The target is the circadian clock protein KaiB from Mucilaginibacter conchicola.

Target sequence: MSDWEQQAEDETFDLRLFVAGTSPVSIRAINNLKSILDEYSSGQYNLEIIDAHQQPTLARDENITALPMLIKKAPNPKRLLVGDMSDRSKVLRGLGINQ

Starting binder sequence: PSAEELLKLVQKFVDEVEDAENSEELIKLNKKVVKLGKAHKPLKKYAKEHEKIVEEEVKKEKNEDKLSLFLQQRIMKFLMQLKKQFEKEKEEEN

The two are predicted to dock like this:
Amino acid sequence: MSDWEQQAEDETFDLRLFVAGTSPVSIRAINNLKSILDEYSSGQYNLEIIDAHQQPTLARDENITALPMLIKKAPNPKRLLVGDMSDRSKVLRGLGINQ
Amino acid sequence: PSAEELLKLVQKFVDEVEDAENSEELIKLNKKVVKLGKAHKPLKKYAKEHEKIVEEEVKKEKNEDKLSLFLQQRIMKFLMQLKKQFEKEKEEEN
């Protein structure tokens, strides 16, 4: 078993992105995040996009206080990021991607 | 300090929440955030309520990952409240 196969499993991201409907900032957050994940994760990510307007109970239960909000549930440590995900270096740092 | 300077400080704290790696860092950061809120009369009551909520959860929650996420979310909630207040004050300064 090669080292890259173990690292790929350890870097499978479990992510939730809470958005506000189809607002321009929500659309940018979705597109920016997917672009980063496609480039750095080789398709090994689980991304759930949640419209807080359509699922307000879930947003409340997750303590979502600003939109858009990205929650990285795995791998640990858990992280949150707020905004449209346009700052690429900040997003990479929050996801734990240092190269 | 001006409302604009306070908004820059809030943004610095937002960046620090996003970059924090564990609950210990967040607890230290929260002390600074609470101090800012308590020093500002319109926010003092809210800062005390926020502080109590955080202290209770730090005592109660033993799972580091759950505590860290709670702290990130709760501190961010209070920072957004500070931001809203300082934005209001910035407009009143014009």

All structures and binding outcomes described here come from computational prediction, not from measurement.

The first candidate tries Glu18→Trp with Asp65→Phe; binding to the target drops steeply, per the model. In the starting design, Glu18 of the binder's first helix forms a salt bridge with the target's Lys90, hydrogen-bonds to the backbone of Val82 and rests against Leu81. Asp65, in the fourth helix, hydrogen-bonds to the target's Asn76. Aromatic rings probably cannot replace these polar links, and the model finds no reliable placement for the binder. The starting design remains the working design.

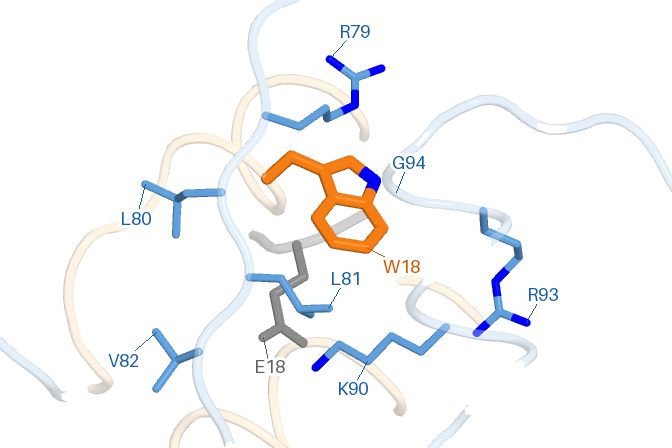
Glu18→Trp near the target's Leu81, Val82 and Lys90, with the old side chain gray, the new one orange and target residues blue. Here and below, any dashes link polar atoms that lie close in one sampled model; some don't hold up in repeat predictions, and the text doesn't count them.

In this binder, Glu18→Trp with Gln73→Arg greatly reduces predicted binding. Gln73, in the fourth helix, hydrogen-bonds to the backbone of the target's Glu62 and lies against Asn63. Arginine is longer and charged, and may not fit that geometry. With no dependable complex to inspect, suspicion falls on Trp18, which both candidates share.

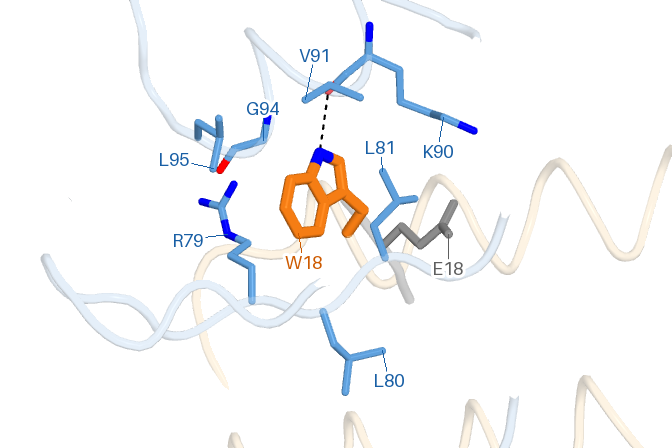
Glu18→Trp beside the target's Leu81, Lys90 and Val91.

For the Glu18→Lys and Glu21→Pro variant, predicted affinity falls far below that of the working design. Lysine puts a positive charge where glutamate paired with the target's Lys90, probably turning attraction into repulsion. The binder's Glu21, in a loop, only grazes the target's Arg79, but proline could restrict the loop's shape. The binding mode becomes uncertain.

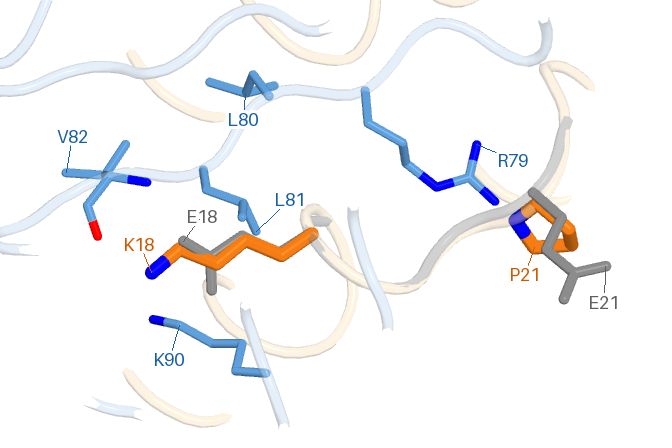
Glu18→Lys and Glu21→Pro laid onto the earlier design's pose, near the target's Arg79, Val82 and Lys90.

If we introduce Glu18→Met and Asp19→Pro, we see much looser predicted binding. The binder's Asp19, at the end of the first helix, forms a salt bridge with the target's Arg93, so this pair removes the acidic partners of both Lys90 and Arg93. Methionine offers length without charge, and proline may also distort the helix. No clear docking arrangement emerges.

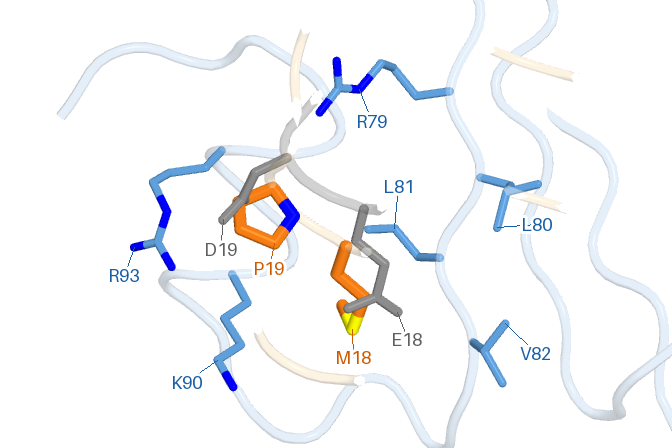
Glu18→Met and Asp19→Pro near the target's Leu81, Lys90 and Arg93.

Following Glu21→Arg and Phe78→Leu, the complex shows improved predicted binding. The binder's Arg21 only brushes the target's Arg79, as glutamate did, and position 78 in the fourth helix has no consistent target contact before or after. Elsewhere, the binder's Gln72 gains a hydrogen bond to the backbone of the target's Lys78. A small shift in how the helix sits could be responsible, but the contacts at the changed positions do not explain the gain. Both changes enter the working design.

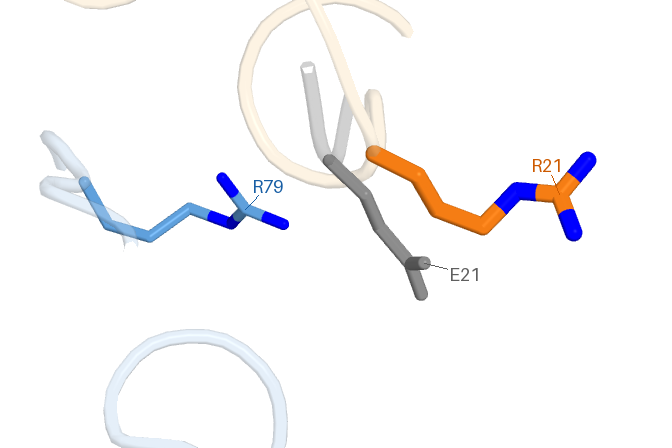
Glu21→Arg next to the target's Arg79.

The next candidate tries Asp19→Asn with Asp65→Tyr; binding drops sharply, per the model, which cannot settle on a complex. Asparagine keeps roughly the shape of Asp19 but lacks the charge for a salt bridge with the target's Arg93. Tyrosine puts a large ring where a small acid met the target's Asn76. Either could be the cause, and neither is kept.

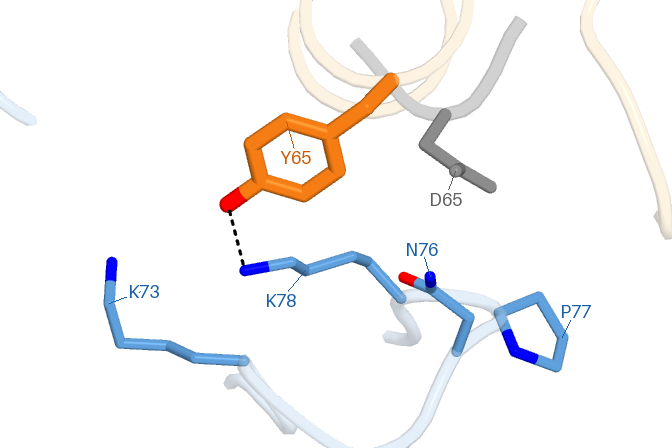
Asp65→Tyr near the target's Asn76, Pro77 and Lys78.

In the working design, Glu18→Arg with Ala20→Val strongly reduces predicted binding. Arginine, like lysine, brings a positive charge toward the target's Lys90. The binder's Ala20 lies in the loop after the first helix and hydrogen-bonds through its backbone to the target's Arg79. Valine retains those backbone atoms, though its branching might alter the loop. The binder's placement is too uncertain to check this.

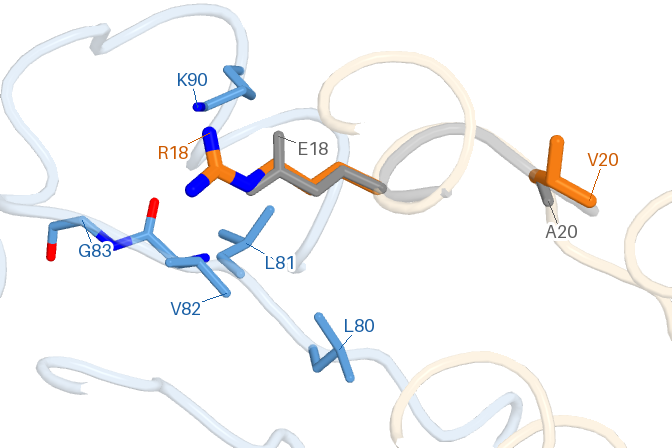
Glu18→Arg and Ala20→Val laid onto the earlier design's pose, near the target's Leu81, Val82 and Lys90.

For the Glu18→Asp and Leu69→Lys variant, predicted affinity falls a long way, and no trustworthy complex forms. Aspartate keeps the charge but is one carbon shorter, perhaps too short to reach both Lys90 and the Val82 backbone on the target. The binder's Leu69, in the fourth helix, rests against the target's Ile71 and Lys78, where lysine would place a charge beside a hydrophobic side chain and another positive one. The pairing leaves open whether aspartate alone would be tolerated.

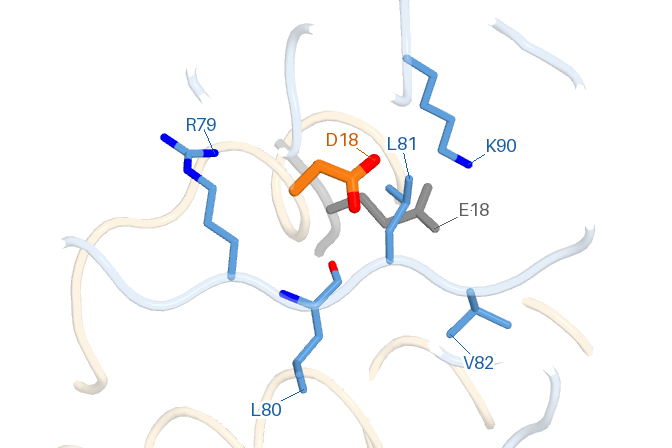
Glu18→Asp near the target's Leu81, Val82 and Lys90.

If we introduce Gln73→Asn and Lys77→Pro, the model gives far looser binding and no well-defined complex. In the working design, Gln73 hydrogen-bonds to the backbone of the target's Glu62 and Asn63 and also touches Leu80; the shorter asparagine may not reach. The binder's Lys77 leans on the target's Thr65. Proline cannot donate a backbone hydrogen bond, so here it probably disrupts the fourth helix, which supplies much of the interface.

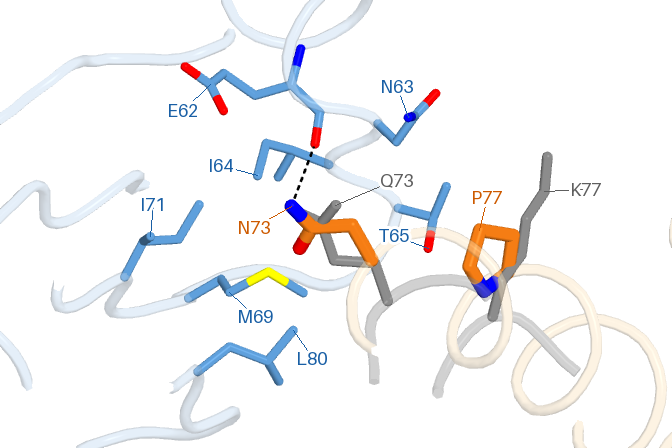
Gln73→Asn and Lys77→Pro near the target's Glu62, Asn63, Thr65 and Leu80.

Following Glu18→Ala and Asp65→Met, the complex shows severely impaired predicted binding and loses its defined arrangement. Alanine has neither the reach nor the carboxylate to engage the target's Val82 and Lys90, and methionine is a poor hydrogen-bonding partner for Asn76. Since alanine is small, crowding alone seems unlikely to account for the losses that accompany changes at position 18.

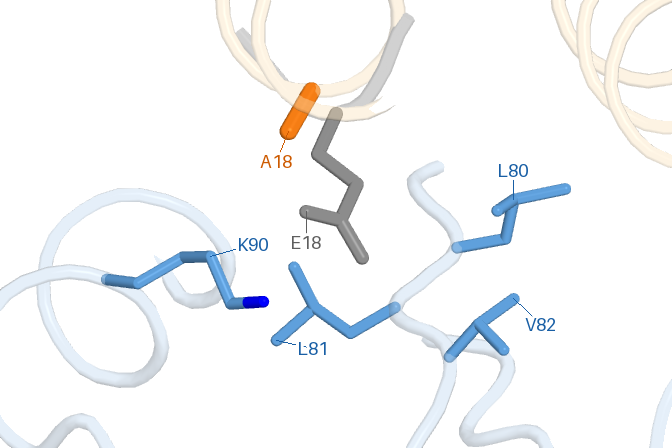
Glu18→Ala laid onto the earlier design's pose, near the target's Leu81, Val82 and Lys90.

Another candidate tries Glu18→Arg with Arg21→His; binding drops heavily, per the model, and the binder again has no reliable position. The binder's Arg21 has only a glancing contact with the target's Arg79 to lose. Arg18 has now fared badly with two different companions, which points to the charge reversal facing Lys90 as the likelier cause.

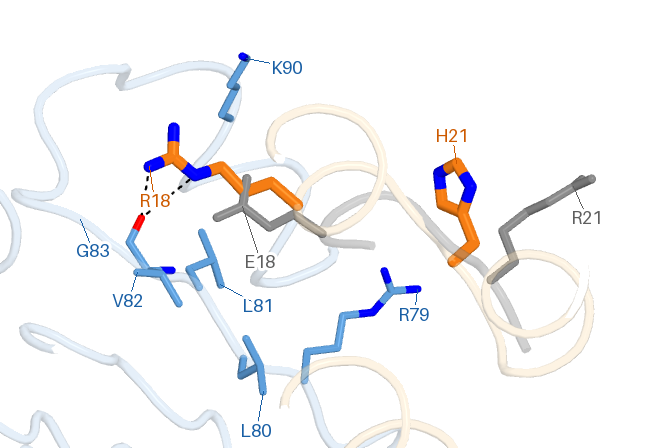
Glu18→Arg and Arg21→His near the target's Arg79, Val82 and Lys90.

In this binder, Asp19→Arg with Ala20→Leu cuts predicted binding by a wide margin. The first change replaces the acidic partner of the target's Arg93 with a like charge. The second adds bulk to the loop whose backbone bonds to Arg79. No credible complex results even though Glu18 is intact, suggesting that its neighbours matter too.

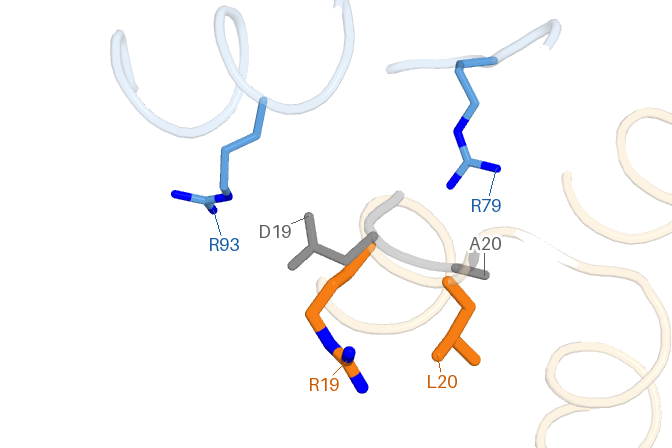
Asp19→Arg and Ala20→Leu near the target's Arg79 and Arg93.

For the Glu18→Gln and Gln73→Tyr variant, predicted affinity falls, though less drastically, and the binder stays docked. Gln18 keeps the contact with the target's Leu81 and the hydrogen bond to the Val82 backbone, but no longer engages Lys90. Tyr73 still lies against the target's Asn63, yet gives up the backbone hydrogen bonds to Glu62 and Asn63 and the contact with Leu80. Glutamine's similar length and hydrogen-bonding ability may be what preserves the complex, while the missing salt bridge, the losses at position 73 or both could explain the decline. The working design stands.

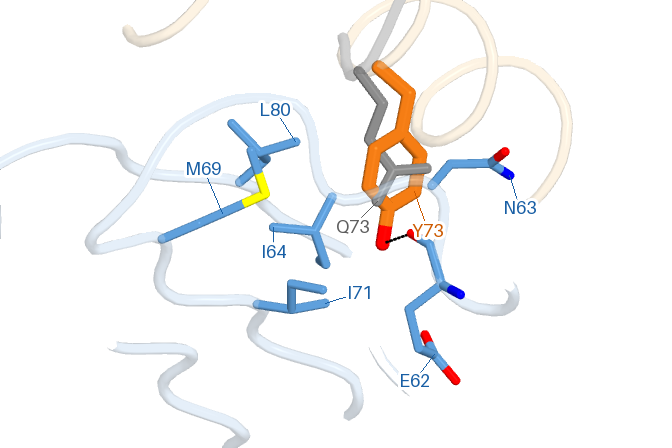
Gln73→Tyr near the target's Glu62, Asn63 and Leu80.

If we introduce Arg21→Phe and Met80→Gln, we see looser predicted binding. Locally, this looks like a gain: the binder's Phe21 lies against the target's Arg79 and hydrogen-bonds to it through the backbone, while Gln80, in the fourth helix, keeps methionine's contact with the target's Ala66. However, the binder's Gln72 loses its hydrogen bonds to the backbone of the target's Lys78 and Leu80. That loss may outweigh the new contacts, and both changes are dropped.

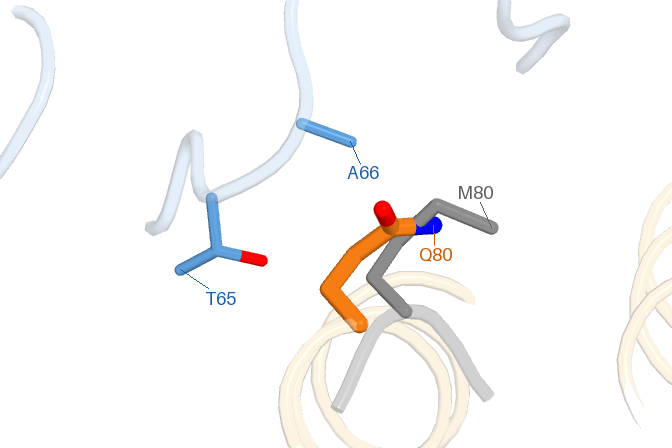
Met80→Gln beside the target's Thr65 and Ala66.

Following Glu18→Lys and Gln72→Met, the complex shows badly impaired predicted binding, with no stable placement of the binder. The amide of the binder's Gln72 can both donate and accept hydrogen bonds, which suits the backbone of the target's Lys78 and Leu80. Methionine is similar in size but cannot play that double role. Its effect is hard to judge alongside Lys18, which again sets a positive charge against the target's Lys90.

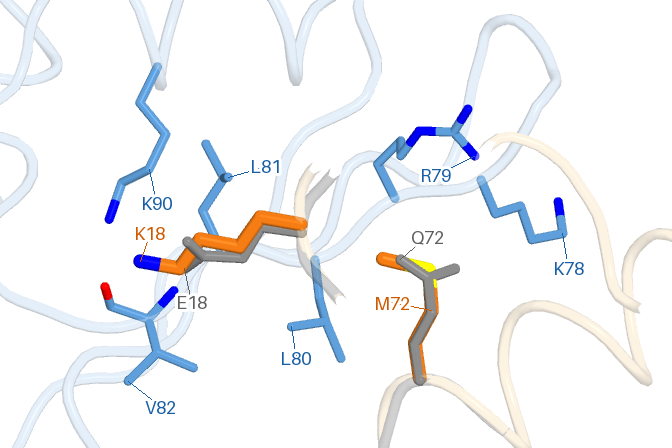
Glu18→Lys and Gln72→Met laid onto the earlier design's pose, near the target's Lys78, Leu80 and Lys90.

This candidate tries Glu56→Lys with Leu69→Trp; binding rises substantially, per the model. Position 56, in the binder's third helix, makes no lasting target contact with either residue. Trp69 keeps leucine's contacts with the target's Ile71 and Lys78 and extends to Arg79 and Leu80. Its broad ring suits a surface of hydrophobic side chains and the carbon stems of lysine and arginine.

Around it, the backbones of the binder's Val17 and Glu18 and the side chain of Gln72 gain hydrogen bonds to the target's Arg79. In exchange, the binder's Asp65 loses its hydrogen bond to Asn76, and Gln73 no longer rests against Asn63 or Leu80. Tryptophan is the likelier source of the improvement, though a contribution from Lys56 cannot be excluded. Both join the working design.

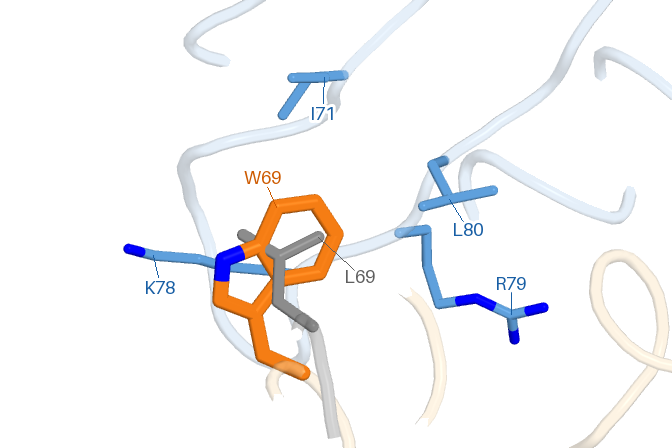
Leu69→Trp against the target's Ile71, Lys78, Arg79 and Leu80.

In the updated working design, Glu18→Tyr with Gln72→Leu greatly reduces predicted binding. Tyrosine lacks the charge that pairs with the target's Lys90, and leucine's side chain cannot make the hydrogen bonds that Gln72 now forms with Arg79 and the backbone of Lys78 and Leu80. The model finds no convincing complex, so Trp69 apparently cannot make up for losing both. Neither change is kept.

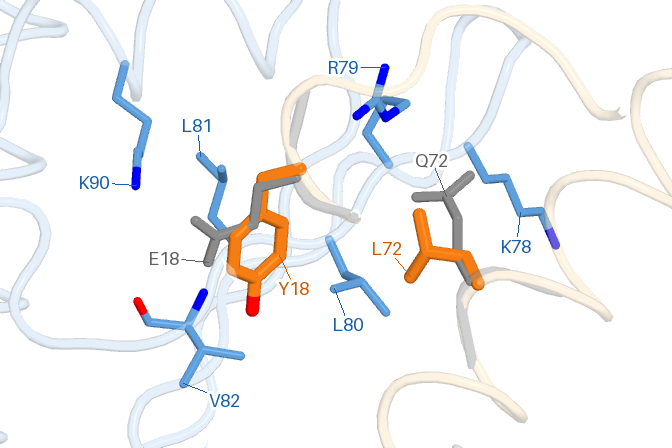
Glu18→Tyr and Gln72→Leu laid onto the earlier design's pose, near the target's Arg79, Leu80, Val82 and Lys90.

The best design overall carries Glu21→Arg, Glu56→Lys, Leu69→Trp and Phe78→Leu. It is predicted to bind far better than the starting design, and its interface is modelled with confidence.

Final binder sequence: PSAEELLKLVQKFVDEVEDARNSEELIKLNKKVVKLGKAHKPLKKYAKEHEKIVEKEVKKEKNEDKLSWFLQQRIMKLLMQLKKQFEKEKEEEN

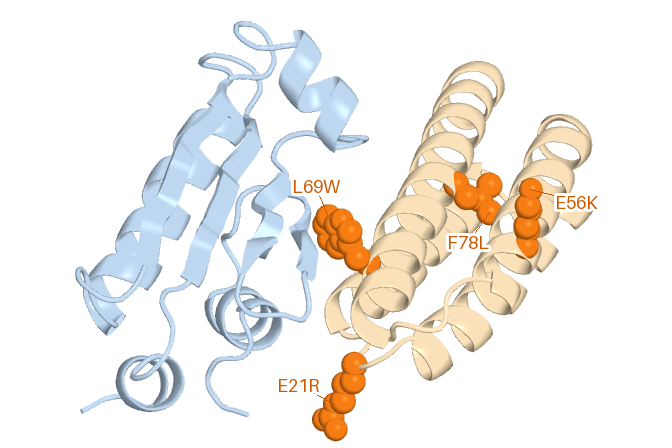
The whole final complex, with the target pale blue, the binder pale orange and side chains that differ from the start as orange spheres.

For this target, the predictions favor acidic side chains on the binder's first helix, facing the target's helical Lys90 and Arg93. In the final design, Asp15 and Glu18 pair with Lys90, and Asp19 pairs with Arg93. Glutamate appears especially suited to position 18, where it also reaches the Val82 backbone. Every candidate that replaces it is predicted to bind less well, although each carries a second change. The backbone at binder positions 17, 18 and 20 holds the target's Arg79, and alanine is the safest known choice at 20.

On the fourth helix, the predictions favor a broad aromatic side chain at position 69, covering the target's Ile71 and Lys78 through Leu80, and glutamines at 72 and 73 that hydrogen-bond to the target's backbone. The binder's Met76 adds a hydrophobic contact with Val82, Lys77 rests on Thr65, and Met80 covers Thr65 and Ala66. The binder's Asp65 still touches Asn76, but its hydrogen bond appears dispensable.

The predictions argue against removing or reversing the charges at binder positions 18 and 19, putting lysine at 69, replacing the amide at 72 with a hydrophobic group, or placing proline in the contacting helices. They favor widening the contact along the target's Lys78 to Leu80 stretch while keeping the salt bridges and the hydrogen bonds to its backbone intact.